Q: The target is bacterial large ribosomal subunit protein uL23: MSKPLHEILERPVITEKSVKLSQAGRYTFRCKTSANKIEIKAAIETVYEVEVANVNTLIMKGKTKQVGRARKGRTSDYKKAIVTLAPDAKATRLKEIFEGA

The starting binder is a nanobody, numbered sequentially along its chain: EVQLLESGGGLVQPGGSLRLSCAASGFTVSKHYMSWVRQAPGKGPEWVSGIFPKYGLIYYADSVKGRFTISRDNSKNTLYLQMNSLRAEDTAVYYCARPIPGDVSFLSAYRGQGTLVTVSS

This is the structural model for those sequences.
Amino acid sequence: MSKPLHEILERPVITEKSVKLSQAGRYTFRCKTSANKIEIKAAIETVYEVEVANVNTLIMKGKTKQVGRARKGRTSDYKKAIVTLAPDAKATRLKEIFEGA
Amino acid sequence: EVQLLESGGGLVQPGGSLRLSCAASGFTVSKHYMSWVRQAPGKGPEWVSGIFPKYGLIYYADSVKGRFTISRDNSKNTLYLQMNSLRAEDTAVYYCARPIPGDVSFLSAYRGQGTLVTVSS
Repeated sequence: MSKPLHEILERPVITEKSVKLSQAGRYTFRCKTSANKIEIKAAIETVYEVEVANVNTLIMKGKTKQVGRARKGRTSDYKKAIVTLAPDAKATRLKEIFEGA
Repeated sequence: EVQLLESGGGLVQPGGSLRLSCAASGFTVSKHYMSWVRQAPGKGPEWVSGIFPKYGLIYYADSVKGRFTISRDNSKNTLYLQMNSLRAEDTAVYYCARPIPGDVSFLSAYRGQGTLVTVSS
């Protein structure tokens, strides 16, 4: 099983809900379903240079969509992670990403 | 400035061993996720191994698992790749890599010039 960083952490999730959560120090990310909480914590800490206190995850089911005439496709499942930073964390990069949205 | 200098490549017979080194300057190796990436002639980059700064997390591509060992020496600010039981398909230029901060889609990593490993009977 290989685990480069991009097979743990995909992208920040930027929505009205996630921006509101970020104001309370909770940041939302899209992750691979195979990634566990420790791997997500490690990936966030190294990529964004922050200290993480807690990670909550939820599996998001892929959606069915029409890919072509008479064909059905399905978007991939993914893991949504809500990451809570440690009390003293300096979240400069994360604030720029979520507040600049 | 971030600099990475790979060394230790060479010509080796199948079944042989090599140890690659990556001397880093401009940052502290032990504080970052570090990886080895290889590129065979005419092919795209392939991630080989990675080591996280915390939690004891070390990973290998399935193609090298059990044969390669990533490690680091923090007193020398150096990353290593011990390669055992080498095969012809391991022939490639090997790079050590550090991700650019904030970038999770790792085609844009800091890396050096690479060191060539040739495995040939």

Where do they meet?

A: Mainly on two helical stretches of the target, one around Leu5 and the other from Ile38 to Val47. The nanobody's Tyr33 in CDR1 and Phe52 in CDR2 each touch both stretches. Its Lys54, Tyr55 and Tyr59 meet target glutamates, its framework Trp47 lies against the target's N-terminus, and CDR3 reaches target His6, Leu9, Val47 and Arg93. All structures and binding effects here are computed, not measured.

Q: With that design as the baseline, what do Tyr55Ser and Val104Leu do together?

A: Predicted binding is much weaker. In the baseline, Tyr55 lies along target Ile38, Lys41, Ala42 and Glu45 and hydrogen-bonds to that glutamate, while Val104 in CDR3 touches target Leu9 and Val47. Serine is probably too short to cover the same stretch, but the mutant has no reliable pose, and either mutation could be responsible.

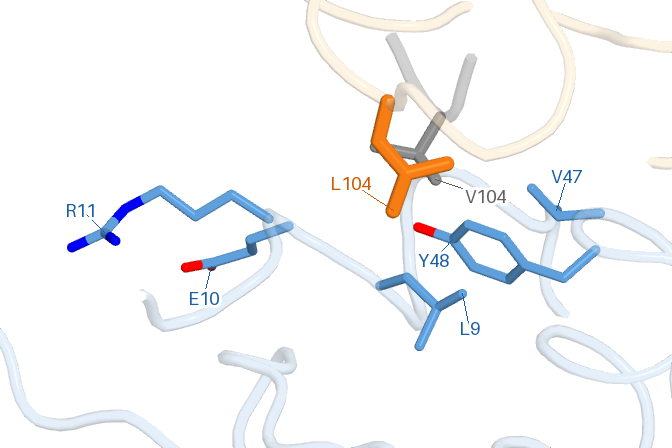
Val104Leu near target Leu9, Val47 and Tyr48, with the old side chain gray, the new one orange and target residues blue. These views use one predicted model apiece and draw its polar contacts as dashes; a bond that most other predictions lack is treated as absent in the text.

Q: What about Tyr33Arg with Leu57Phe?

A: This pair also gives much weaker predicted binding. Tyr33 normally rests on target Leu5 and Thr46, with a backbone hydrogen bond to the latter, and Leu57 touches target Ile38. A charged arginine may suit the surface around Leu5 poorly, or phenylalanine may crowd Ile38. The mutant's placement is too uncertain to tell.

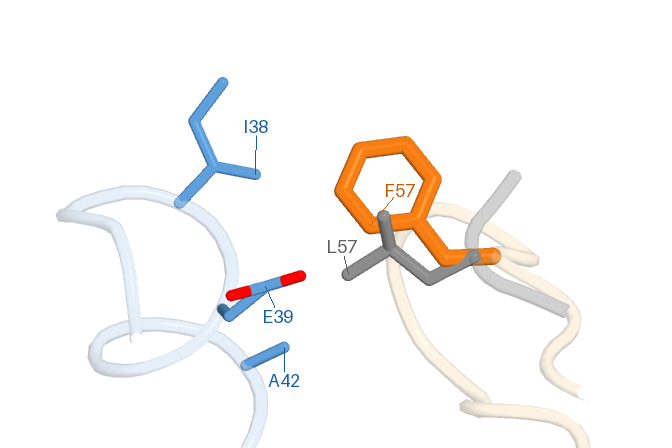
Leu57Phe laid onto the baseline's pose, beside target Ile38, Glu39 and Ala42.

Q: And Phe52Leu alone?

A: Predicted binding becomes far weaker. The baseline's ring sits among target Leu5, Ile8, Ala42 and Ala43, a nonpolar patch spanning both helices. Leucine is also hydrophobic, yet no dependable pose emerges. The small alanines plausibly leave a hollow that a broad, flat ring fills better.

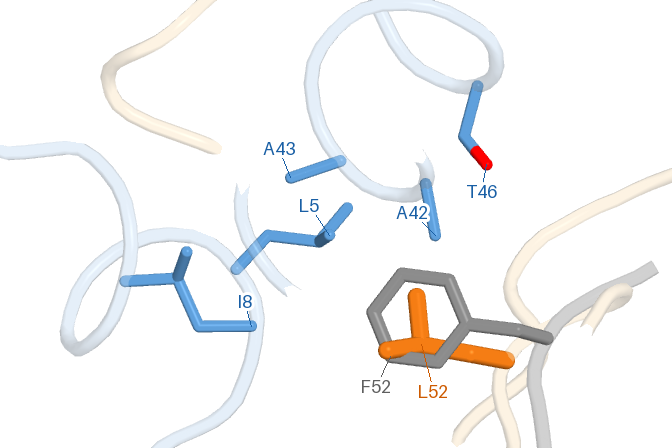
Phe52Leu among target Leu5, Ile8, Ala42 and Ala43.

Q: How does Tyr33Thr fare?

A: It makes predicted binding much weaker, and the nanobody cannot be placed with confidence. A backbone hydrogen bond could in principle survive a change of side chain, so the likelier cause is losing the ring that covers target Leu5 and Thr46.

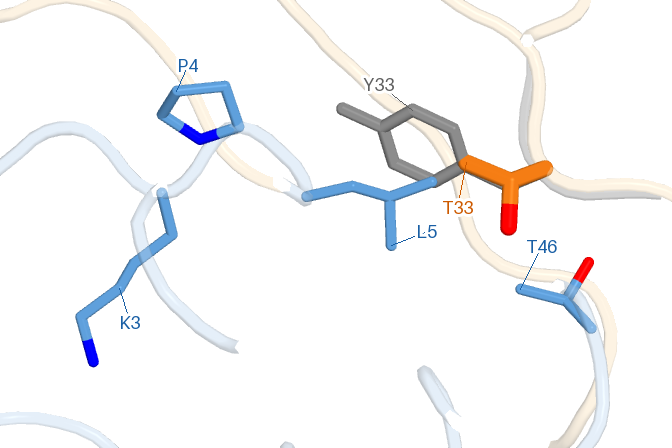
Tyr33Thr superimposed on the baseline's pose, near target Pro4, Leu5 and Thr46.

Q: What happens with Lys54Gly plus Val104Leu?

A: Much weaker predicted binding, again without a trustworthy pose. Glycine cannot make the salt bridge from Lys54 to target Glu45, and it may loosen CDR2. Leucine changes the shape that CDR3 presents to target Leu9 and Val47. Since Val104Leu again comes with another mutation, its own effect remains unknown.

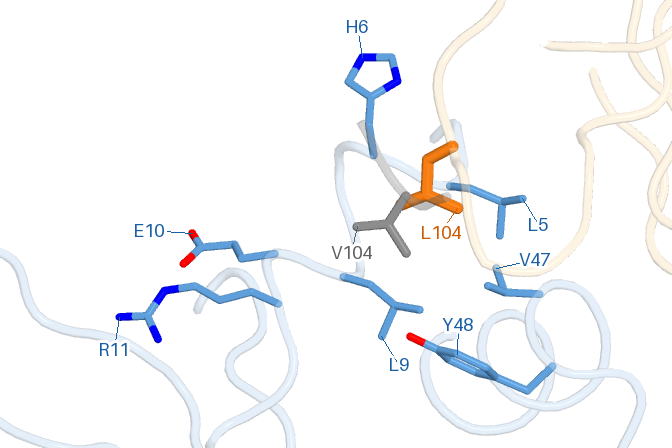
Val104Leu with target Leu5, His6, Leu9 and Val47.

Q: What does Tyr55Gly do by itself?

A: It leaves predicted binding far weaker. With no side chain, this position can neither cover the target helix from Ile38 to Glu45 nor offer a hydroxyl to Glu45. The mutant has no clear pose, so lost packing, the lost hydrogen bond and added loop flexibility are all possible causes.

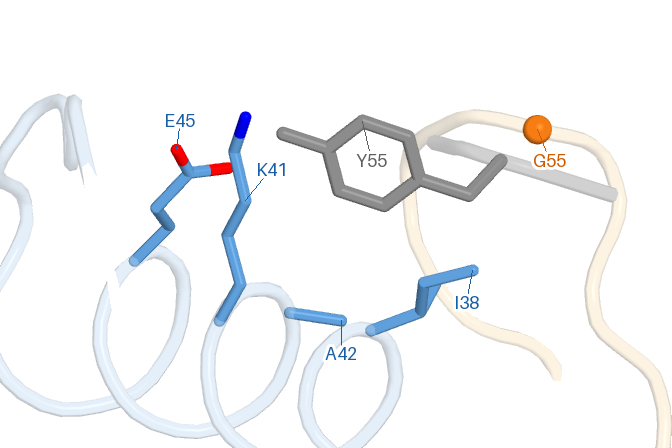
Tyr55Gly laid onto the baseline's pose, along target Ile38, Lys41, Ala42 and Glu45.

Q: And Tyr33Gly?

A: Predicted binding is much weaker here too, with no convincing placement. Glycine leaves no side chain to rest on target Leu5 and Thr46. Together with the threonine mutant, this suggests that the position needs a sizeable packing surface.

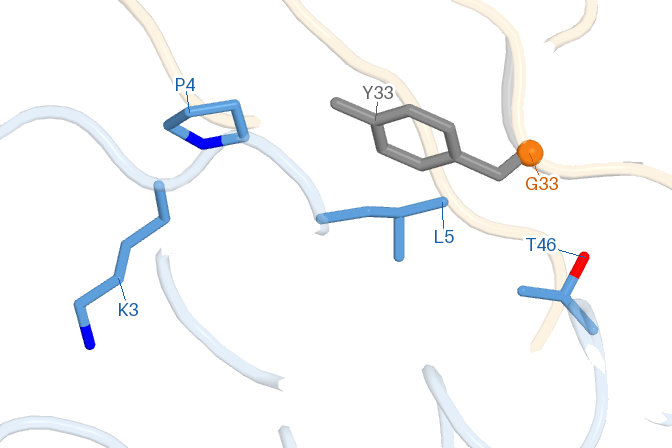
Tyr33Gly overlaid on the baseline's pose, near target Lys3, Pro4, Leu5 and Thr46.

Q: Suppose Tyr55Gly is combined with Pro101Ser?

A: The result is far weaker predicted binding. Pro101 touches target Arg93 in the baseline and may stiffen CDR3, but the mutant's contacts cannot be read reliably. Tyr55Gly alone already causes a large loss, so this shows only that serine does not rescue it.

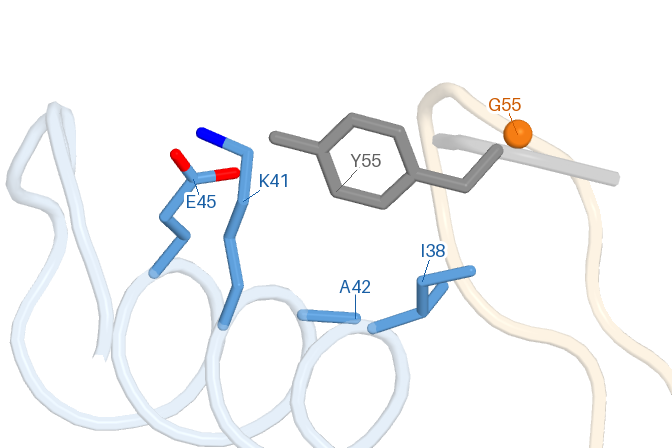
Tyr55Gly beside target Ile38, Lys41, Ala42 and Glu45.

Q: What comes of Tyr59His?

A: Predicted binding is weaker, though less drastically. Tyr59 lies against target Lys3 and Glu39 and hydrogen-bonds to Glu39. Histidine keeps its hold on the glutamate, bond included, but no longer reaches Lys3. Elsewhere, binder Tyr33 loses its backbone bond to target Thr46, Trp47 leaves target Lys3, and Phe52 leaves target Ala43, while Phe106 gains target Val47. The hydrogen bond alone seems insufficient, and tyrosine's longer reach may help seat its neighbours.

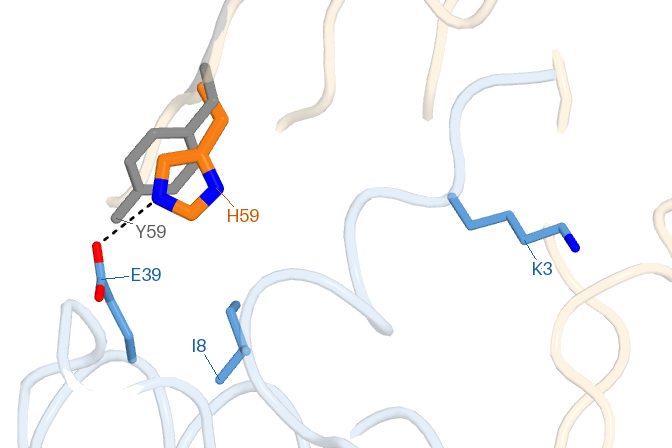
Tyr59His with target Lys3, Ile8 and Glu39.

Q: How about Tyr33Asn with Tyr59Leu?

A: Together they make predicted binding much weaker, and no pose is credible. Asparagine offers little nonpolar surface to target Leu5, and leucine's side chain cannot hydrogen-bond to target Glu39. Both positions are sensitive on their own, so both mutations may contribute.

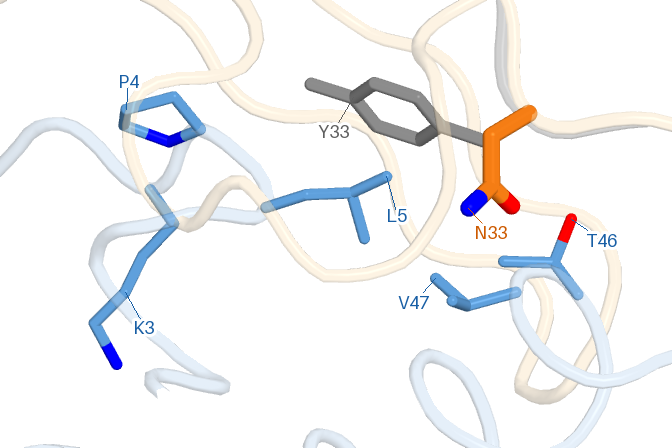
Tyr33Asn placed on the baseline's pose, near target Leu5, Thr46 and Val47.

Q: And Val104Ile with Phe106Trp?

A: Predicted binding is about the same, so the baseline stays. Isoleucine keeps target Leu9 but loses Val47, and the ring at binder position 106 trades target His6 for Ser2. The pose shifts: Tyr59 gains target Pro4, Trp47 loses target Ser2, and Tyr33 loses target Leu5 and its backbone bond to Thr46. The nanobody seems to accommodate the bulkier pair by moving, with no net benefit.

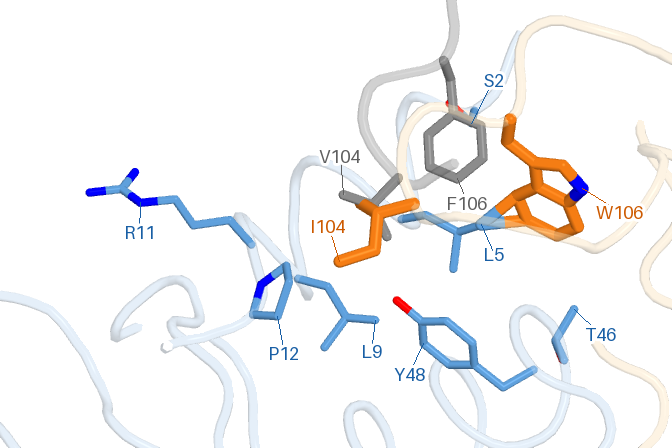
Val104Ile and Phe106Trp, with target Ser2, Leu5, Leu9 and Tyr48.

Q: What does Val104Thr do?

A: Predicted binding is stronger, and this mutant becomes the baseline. Threonine keeps valine's contacts with target Leu9 and Val47 and adds Leu5 and His6. It has nearly the same branched shape, with a hydroxyl replacing one methyl. That may let it fit the same space while sitting more comfortably beside the target's polar backbone.

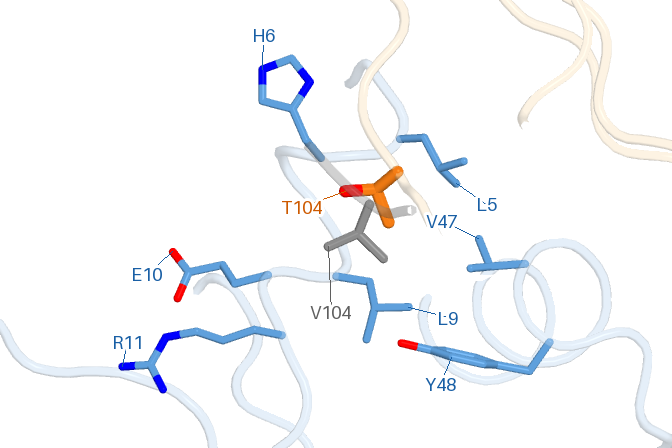
Val104Thr among target Leu5, His6, Leu9 and Val47.

Q: What about His32Tyr with Ile100Arg?

A: The pair gives stronger predicted binding, and both join Thr104 in the baseline. His32 in CDR1 only grazes target Thr46 and Glu49, whereas tyrosine rests against Glu49 and hydrogen-bonds to it. Ile100 in CDR3 has no consistent target contact, and arginine merely brushes target Val47. Meanwhile, Glu49 loses its salt bridge with binder Arg98 and its contact with binder Pro101. Tyrosine's reach to the carboxylate is an appealing explanation, but the two mutations are not separated.

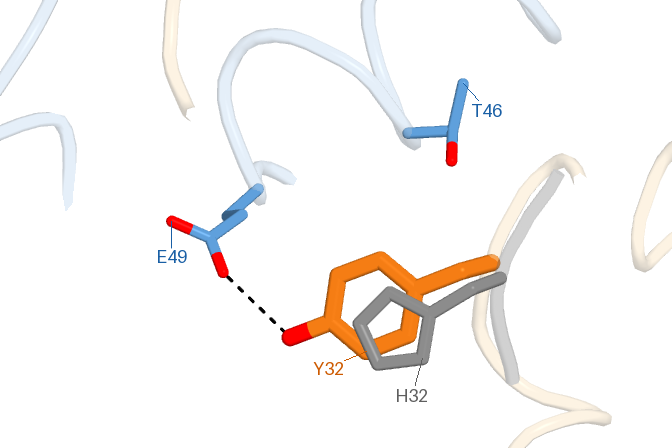
His32Tyr beside target Thr46 and Glu49.

Q: How do Leu57Tyr and Pro101Trp fare?

A: Predicted binding is weaker, so neither is kept. Pro101 only skims target Val47, Glu49 and Arg93 in this baseline. Tryptophan presses against target Tyr48, Glu49, Arg93, Leu94 and Ile97 and hydrogen-bonds to the Tyr48 backbone, and binder Pro53 gains target Thr46. However, Tyr57 gives up leucine's contacts with target Ile38 and Glu39, Tyr55 loses target Ile38 and Lys41, and Tyr32 loses its bond to target Glu49. Those losses may outweigh the newly covered surface.

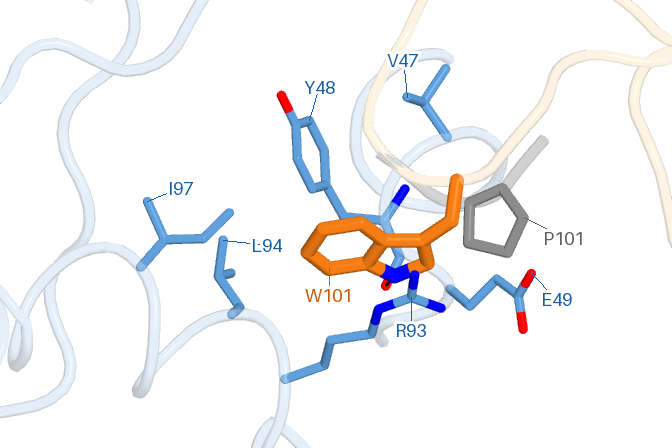
Pro101Trp with target Tyr48, Glu49, Arg93, Leu94 and Ile97.

Q: And Val29Phe?

A: It makes predicted binding stronger and is carried into the baseline. Neither side chain at this CDR1 position makes lasting contact with the target, and the only gain is that binder Pro101 meets target Glu49 again. The contacts do not really explain the result, though phenylalanine might support the loops from within the nanobody.

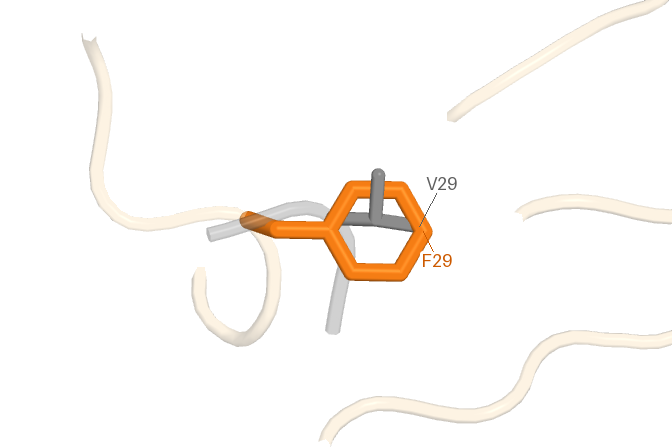
Val29Phe, with no target residue close enough to be drawn.

Q: What happens with Asp103Tyr and Thr104Phe?

A: Predicted binding turns much weaker, and the baseline stands. Binder position 103 stays peripheral, with aspartate grazing target Val47 and tyrosine grazing Val47 and Arg93. In the current baseline, Thr104 also hydrogen-bonds to the backbone of target Leu9. Phenylalanine keeps threonine's packing partners and adds target Glu10 and Tyr48, but loses that bond, and binder Pro101 leaves target Arg93. The missing hydroxyl, the added bulk or the removal of aspartate's charge could each matter.

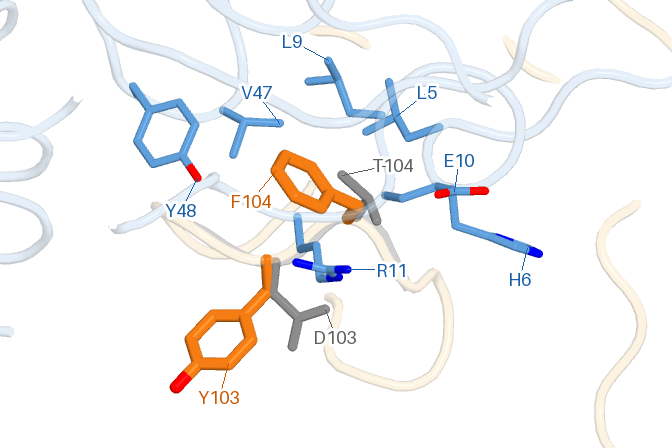
Thr104Phe and Asp103Tyr, with target Leu9, Glu10, Val47 and Tyr48.

Q: And Tyr59Trp?

A: Far weaker predicted binding, so it is not kept. Tryptophan still lies against target Lys3 and Glu39, but the hydrogen bond to Glu39 disappears. Binder Pro101 also loses target Arg93, and Thr104 loses target Val47. Histidine keeps the bond without the full packing and tryptophan does the reverse, which suggests that tyrosine suits this spot by supplying both.

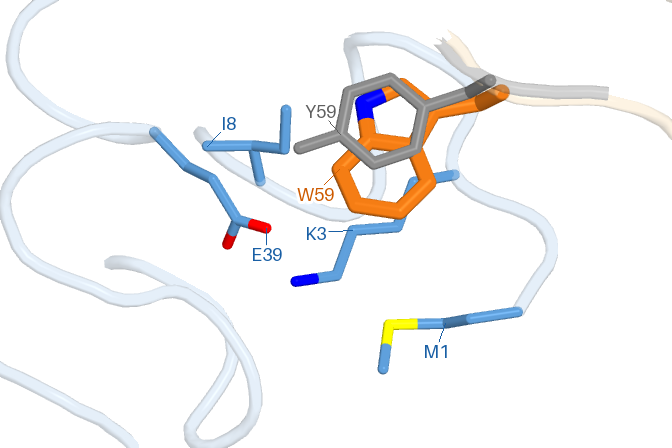
Tyr59Trp near target Met1, Lys3, Ile8 and Glu39.

Q: Which design is best overall?

A: The one carrying Val29Phe, His32Tyr, Ile100Arg and Val104Thr. Its predicted binding is much stronger than the starting design's, and its interface is modelled with confidence. Its sequence is: EVQLLESGGGLVQPGGSLRLSCAASGFTFSKYYMSWVRQAPGKGPEWVSGIFPKYGLIYYADSVKGRFTISRDNSKNTLYLQMNSLRAEDTAVYYCARPRPGDTSFLSAYRGQGTLVTVSS

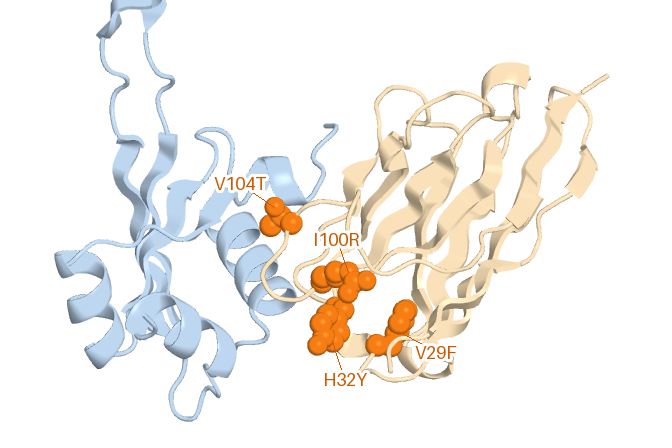
The final complex, with the target pale blue, the binder pale orange and side chains that differ from the start as orange spheres.

Q: So what does this target want from a binder?

A: The predictions favor an aromatic core across the two helices: binder Tyr33 on target Leu5 and Thr46, Phe52 in the nonpolar patch around target Ile8 and Ala42, and Tyr55 along target Ile38 to Ala42. Around that core, they favor partners for the target's glutamates, with Tyr59 bonding to Glu39, Lys54 and Tyr55 to Glu45, and Tyr32 to Glu49. The benefit of Tyr32 is seen only together with Arg100.

In CDR3, they favor a compact threonine at position 104, which both packs against the target and bonds to its Leu9 backbone, while binder Gly102 pairs backbone to backbone with target Val47. Binder Phe29 helps too, apparently indirectly.

They argue against shrinking the binder's rings at 33, 52 and 55, or exchanging Tyr59 for a ring that does only part of its job. Extra bulk in CDR3 also deserves caution: in the combinations tried, it brings no gain in predicted binding even where it touches more of the target, and established contacts are lost along the way.